Side-chain swaps in a nanobody against Enterococcus shikimate kinase

The target was shikimate kinase from Enterococcus: MDSIVLIGFMGAGKTTISKELASTIDYHRVDMDDVLVERIGPINRYFEEHGEASFRQHETKLLKEAVEQSSVIATGGGVILQKENQNVLANKMVIYLKADPEVLIERIRNDKQNIRPNAANKNDGEIKKLFFSREKLYEKLAKVTVDTSYKTPQEIVQEILEKVGL

The starting nanobody, numbered sequentially rather than by an antibody scheme: QVQLVESGGGLVQPGGSLRLSCAASGRSFDDIWMNWVRQPPGKGLEWVSGIITDLGIKTYADSVEGRFTIIRDNDKKMVYLQMTSLKTEDTAVYYCAKGLETDYFIMFYYEGQGTQVTVSS

This is the structural model for those sequences.
Amino acid sequence: MDSIVLIGFMGAGKTTISKELASTIDYHRVDMDDVLVERIGPINRYFEEHGEASFRQHETKLLKEAVEQSSVIATGGGVILQKENQNVLANKMVIYLKADPEVLIERIRNDKQNIRPNAANKNDGEIKKLFFSREKLYEKLAKVTVDTSYKTPQEIVQEILEKVGL
Amino acid sequence: QVQLVESGGGLVQPGGSLRLSCAASGRSFDDIWMNWVRQPPGKGLEWVSGIITDLGIKTYADSVEGRFTIIRDNDKKMVYLQMTSLKTEDTAVYYCAKGLETDYFIMFYYEGQGTQVTVSS
């Protein structure tokens, strides 16, 4: 089995589901944002010091490496915005972890991590606007969509296994 | 080194219109997610609008939707904010900003001095 790539908006459950799924199928787990921090340091600092293009090169390089392993990949929310990354994902098992906007907002609010630096306000309206702007792209890229609203991680992993044919 | 330079601000009466401009200089105008943010007097930054350039997807804060339009002109390497039906609450320094989204945070980076918009009678 080739890699399994999880895409979805922040708060959709990529971190939790990638851990549970990778453990269940005995795959390596790759959290792209964590690996990038290990390679290049804090992402916001790297972006400020070296610019977006340099950061995106590291992001794409990591994605290309990760998809060539038996791995479950939790992508960062912005990975799908870059065309080259969309091309890398075009023939991979991409799973969109979907959630109702209200569920995403609640999860984001309860997260201890916040926007930094020069961060604009996060409010319910802004989060919904970003969600809807991404939704069609997620749906276009994904081979499988799984709604994570009101389901346990175990239920979500079982649904993934059934839909992927494992 | 990329620098974003804002212009087009000024003093306008309520109900008026104004168009802000953002010129990108340096190595790349190919930033994927371009935004306008603003800082009202004595307050923190507020996100106003964004555009995902390759997809043409435009988004707006609730407070400005229907009144503001974000526009990207790739030939001129410009991003604009067309503002109409201005309110006193729109008074702020406006910045053009690059957006970065990860699974943990969303951030906006601005490099210019911004452009002052003042809406008063």

Every structure and every effect on binding described here was computed by a predictive model, and none was measured.

The first trial made the swap p.Phe105Arg in the starting nanobody, the initial baseline, and predicted affinity fell. The phenylalanine had rested against Asn44 in a target helix. The variant could not be placed reliably on the kinase, so what the arginine did there remained unknown.

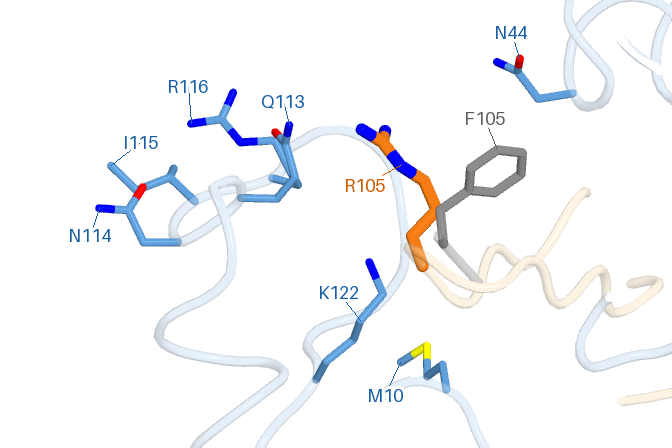
The p.Phe105Arg swap, with the old side chain gray, the new one orange, and target residues including Met10, Asn44 and Arg116 blue. The close-ups each come from a single predicted structure, whose polar contacts are dashed; a bond that most other predictions lack is treated as absent in the text.

The second trial, p.Glu101Asn, gave a poorer predicted binder. Glu101 had lain against the target's loop residue Gly77, with a backbone hydrogen bond to Gly78 and a salt bridge to Arg134. No dependable complex emerged, but a neutral amide cannot form a salt bridge, making the lost charge a plausible cause.

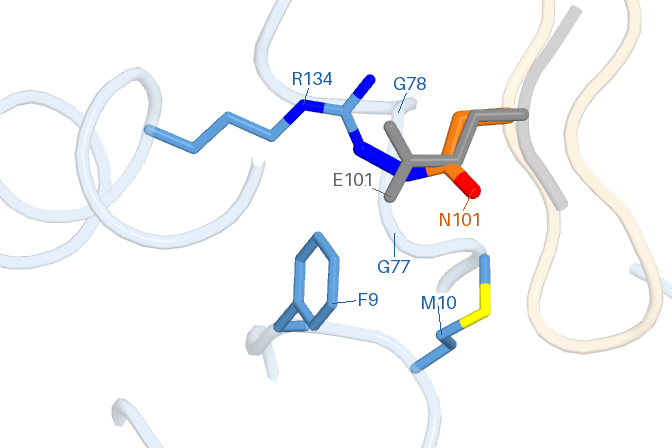
The p.Glu101Asn swap with target Gly77, Gly78 and Arg134.

Pairing p.Glu101Asn with p.Thr102Tyr also lowered predicted affinity relative to the baseline. Thr102 had touched target Ile43, and the tyrosine's position was uncertain. Since the asparagine was unfavorable alone, the trial showed only that tyrosine did not rescue it.

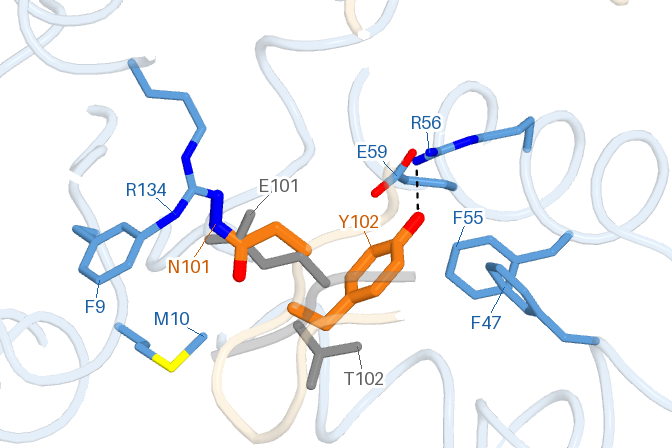
The p.Glu101Asn and p.Thr102Tyr swaps with target Phe47, Phe55 and Arg134.

With p.Leu55Trp and p.Leu100Val, the nanobody was expected to be a weaker binder. Leu55 had only grazed target Leu137, whereas Leu100 had nestled against target Phe47 and Phe55. Valine may have been too short for those rings, or tryptophan too bulky for its site, but the modelled complex was too uncertain to tell.

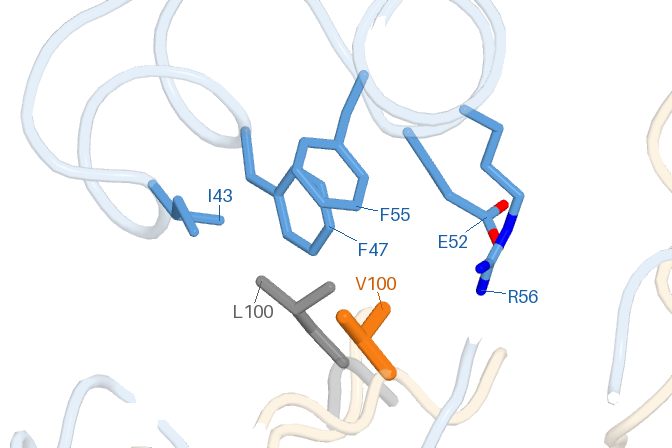
The p.Leu100Val swap with target Ile43, Phe47 and Phe55.

The fifth trial combined p.Asp103Trp and p.Tyr104Leu, and predicted affinity fell. Binder Asp103 had formed a salt bridge with target Lys14, and Tyr104 a hydrogen bond with target Asp34. Neither new side chain could reproduce its predecessor's bond, a possible explanation that lacked a trustworthy structure to support it.

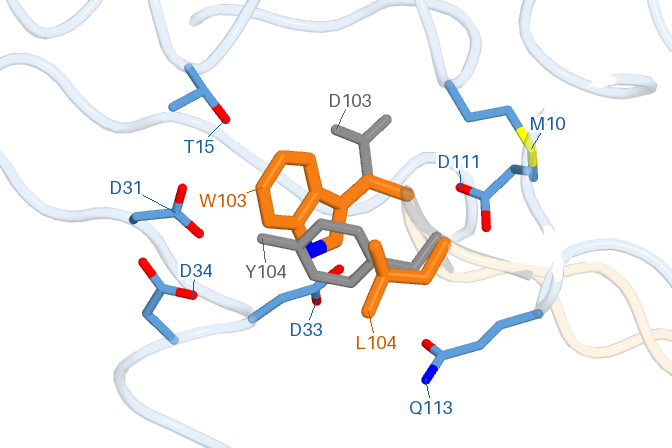
The p.Asp103Trp and p.Tyr104Leu swaps with target Thr15, Asp31, Asp33 and Asp34.

Swapping in p.Asp31Arg and p.Trp33Ile produced a poorer predicted binder. The binder's Asp31 had sat near the like charge of target Glu52, and Trp33 against target Leu130. Arginine might seem suited to an acidic neighbor, but the variant had no well-defined binding position, and the arginine's effect could not be separated from losing the tryptophan.

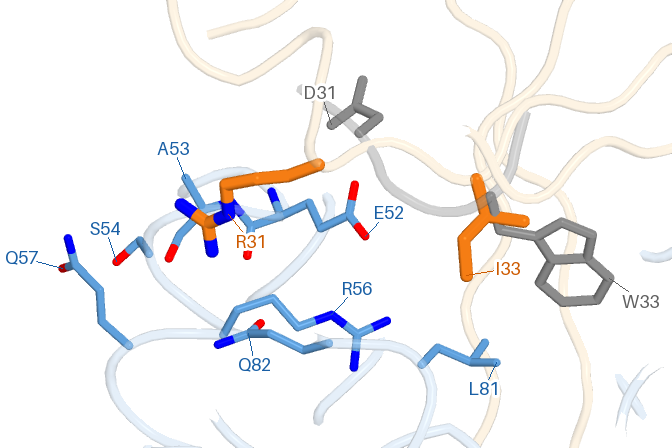
The p.Asp31Arg and p.Trp33Ile swaps laid onto the baseline's pose, with target Glu52, Arg56 and Leu81.

Predicted affinity also fell with p.Trp33Tyr and p.Glu101His. These swaps shrank the ring that had met target Leu130 and removed the acid that had paired with target Arg134. Either could have mattered, as the new contacts were unresolved. The starting sequence remained the baseline.

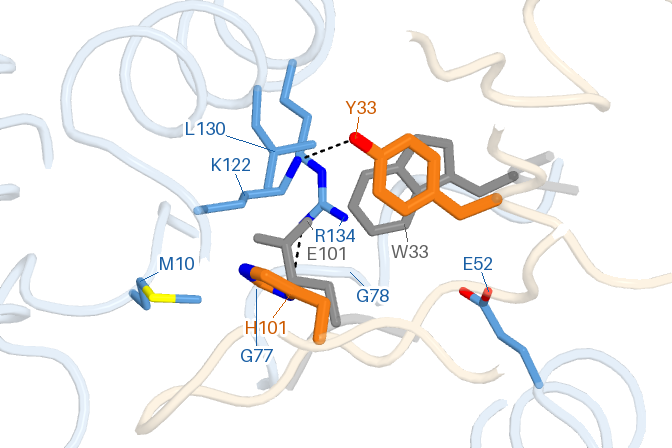
The p.Trp33Tyr and p.Glu101His swaps with target Gly78, Leu130 and Arg134.

The eighth trial combined p.Asp54Glu and p.Met107Tyr, and predicted affinity rose. Asp54 had scarcely reached target Lys83, while the longer glutamate lay against it and hydrogen-bonded to its backbone. Met107 had contacted target Pro117; tyrosine instead settled against the helical Asn44 and Glu48, hydrogen-bonding to the latter. Extra reach and a ring with a polar tip may both have helped, though neither was tested alone. Both swaps entered the baseline.

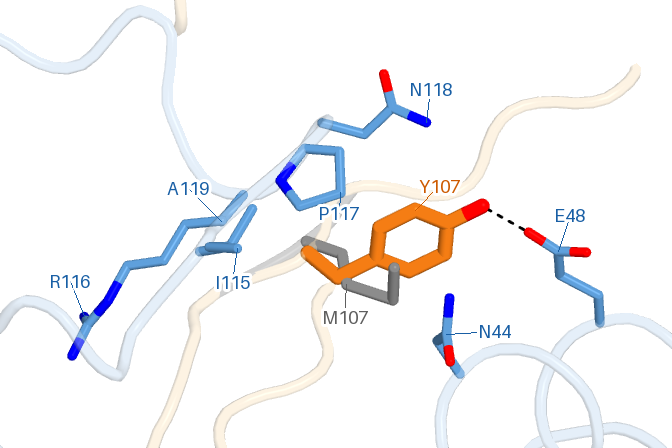
The p.Met107Tyr swap with target Asn44, Glu48 and Pro117.

Next, p.Thr59Glu with p.Tyr104Arg gave a better predicted binder. Glu59 kept the threonine's contact with target Ser133, adding a hydrogen bond to it and a salt bridge to Arg134. Tyr104 had hydrogen-bonded to the target's Asp31 and Asp34, and arginine formed salt bridges with them instead. Matching charges at both sites probably accounted for the gain, in unknown shares, and both swaps were carried forward.

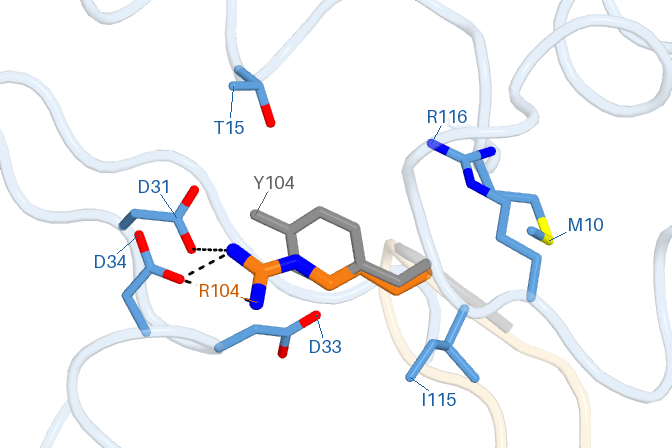
The p.Tyr104Arg swap with target Asp31, Asp33 and Asp34.

The tenth trial introduced p.Lys98Ile and p.Glu101Ser, and predicted affinity fell steeply. Ile98 still touched target Phe47 and also reached Glu52. Ser101 preserved the backbone bond to target Gly78, but lost the close fit against Gly77 and Gly78 and offered Arg134 a hydrogen bond in place of a salt bridge. Every replacement of Glu101 had accompanied a decline, which pointed to the glutamate without clearing Ile98. Neither swap was kept.

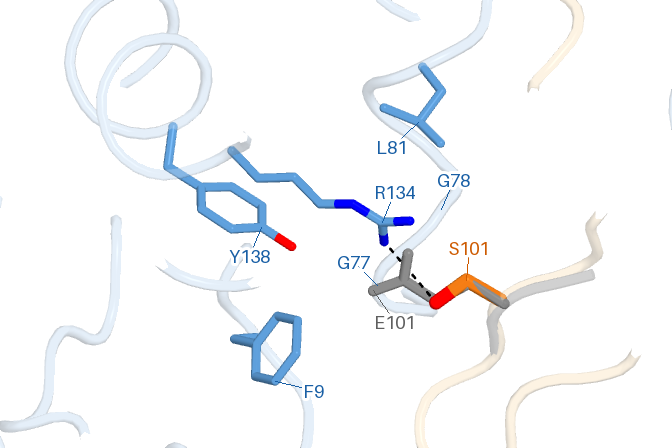
The p.Glu101Ser swap with target Gly77, Gly78 and Arg134.

A variant carrying p.Tyr107Val and p.Tyr109Trp was expected to bind more weakly than the baseline. Valine gave up the tyrosine's contacts with target Asn44 and Glu48 and merely brushed Asn114 and Ala119. Trp109 stayed against target Phe47 and Glu48 and added Arg116. Position 107 therefore seemed the likelier source of the loss, and the pair was dropped.

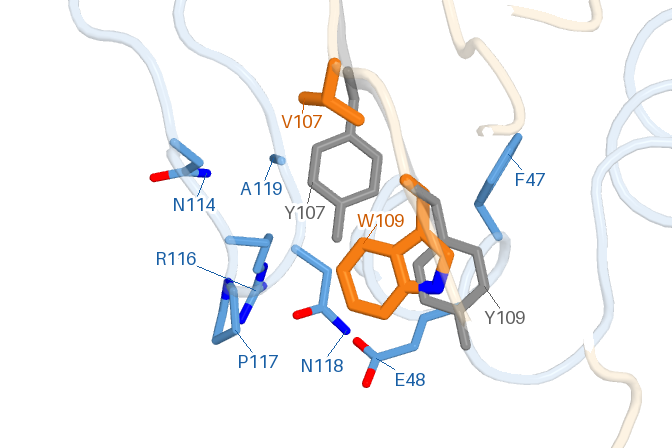
The p.Tyr107Val and p.Tyr109Trp swaps with target Phe47, Glu48, Asn114 and Arg116.

The single swap p.Asp31Ser made a far better predicted binder. Where the binder's aspartate had held a negative charge beside target Glu52, serine formed a hydrogen bond with it. Elsewhere, binder Gly99 gained a backbone hydrogen bond to target Arg56, and Leu100 came against target Asn44. Trading repulsion for a small, neutral donor was the likely benefit. The earlier arginine had also removed the acid, but was much bulkier and came with a second swap. Ser31 joined the baseline.

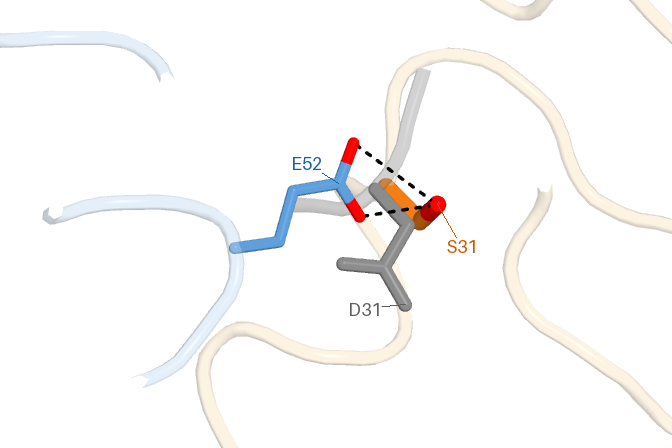
The p.Asp31Ser swap with target Glu52.

With p.Leu100Trp, predicted affinity fell sharply, and the baseline stood. Leucine had fitted among the target's helical residues Ile43, Asn44, Phe47 and Phe55, of which tryptophan retained only Ile43 and Phe47. Binder Gly99 also lost its bond to target Arg56, and Phe105 its contact with Asn44. Together with the earlier valine variant, this suggested that the largely hydrophobic patch suited leucine's particular size and shape.

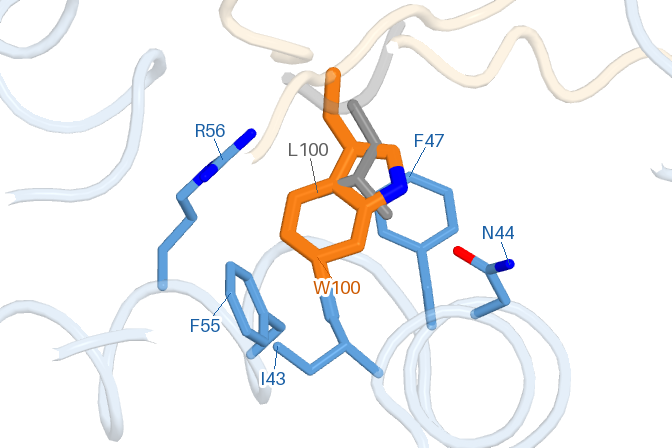
The p.Leu100Trp swap with target Ile43, Asn44, Phe47 and Phe55.

Combining p.Trp33Leu and p.Tyr107Asn yielded a much poorer predicted binder. Leu33 touched target Leu81 instead of Leu130. Asn107 hardly reached target Asn44 and Asn118, where the tyrosine had rested, and the hydrogen bond to Glu48 disappeared. So did the bond from binder Gly99 to target Arg56. Large aromatic side chains may have been needed to span these gaps, though the two effects could not be separated. Both swaps were set aside.

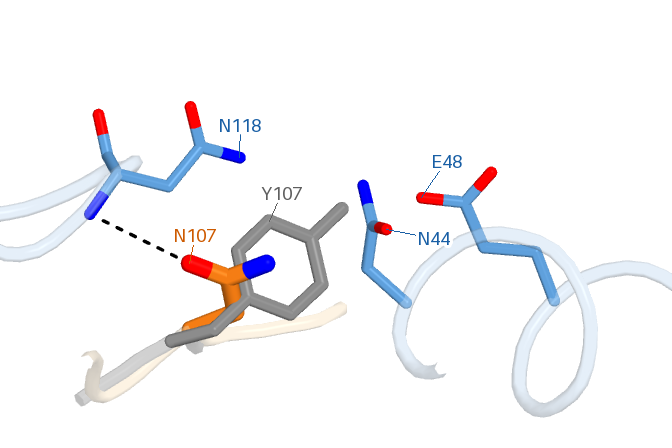
The p.Tyr107Asn swap with target Asn44, Glu48 and Asn118.

The swap p.Ile32Thr left predicted affinity essentially unchanged. Threonine kept the backbone hydrogen bond to target Glu52 and the contact with Gln82, added a side-chain hydrogen bond to Glu52, and touched Leu81 instead of Arg56. The new bond brought no evident gain, perhaps because it was offset by the cost of removing a hydroxyl from water. Ile32 stayed.

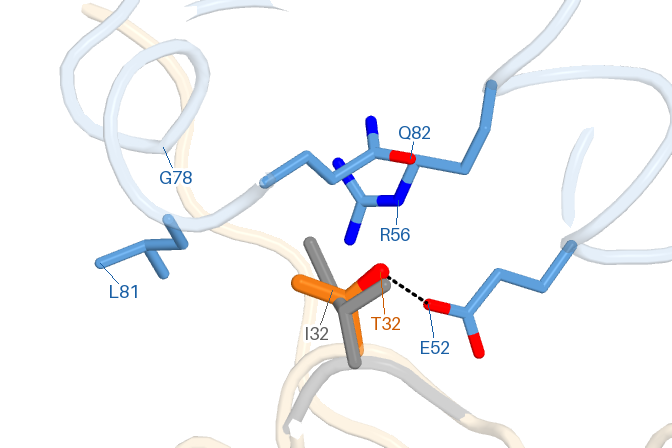
The p.Ile32Thr swap with target Glu52, Arg56, Leu81 and Gln82.

The best design overall came from the twelfth trial and carried p.Asp31Ser, p.Asp54Glu, p.Thr59Glu, p.Tyr104Arg and p.Met107Tyr. It was expected to be a far stronger binder than the start, and its interface was modelled with confidence.

Its sequence was: QVQLVESGGGLVQPGGSLRLSCAASGRSFDSIWMNWVRQPPGKGLEWVSGIITELGIKEYADSVEGRFTIIRDNDKKMVYLQMTSLKTEDTAVYYCAKGLETDRFIYFYYEGQGTQVTVSS

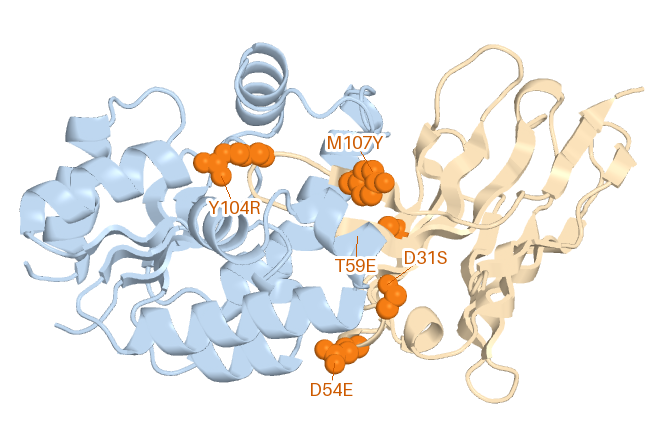
The whole final complex, with the target pale blue, the binder pale orange, and side chains that differ from the start as orange spheres.

Overall, the predictions favored a binder that matched the kinase's charges site by site. That meant glutamates at binder positions 101 and 59 for target Arg134, aspartate at 103 for Lys14, and arginine at 104 for the target's Asp31, Asp33 and Asp34. They also favored a small, neutral hydrogen-bond donor at binder position 31 beside target Glu52, and a glutamate at 54 long enough to reach Lys83. For close packing, they preferred leucine at 100 against target Phe47 and Phe55, phenylalanine at 105 against Asn44, tyrosine at 107 against Glu48, and tryptophan at 33 against Leu130.

The evidence was cleanest at binder positions 31, 100, 101 and 105, where single swaps changed the outcome, while position 32 tolerated either isoleucine or threonine. The other preferences rested on paired swaps. The predictions argued against an acid facing target Glu52, removing the charge at 101, tryptophan at 100 and arginine at 105, and, less firmly, against smaller side chains at 33 and 107.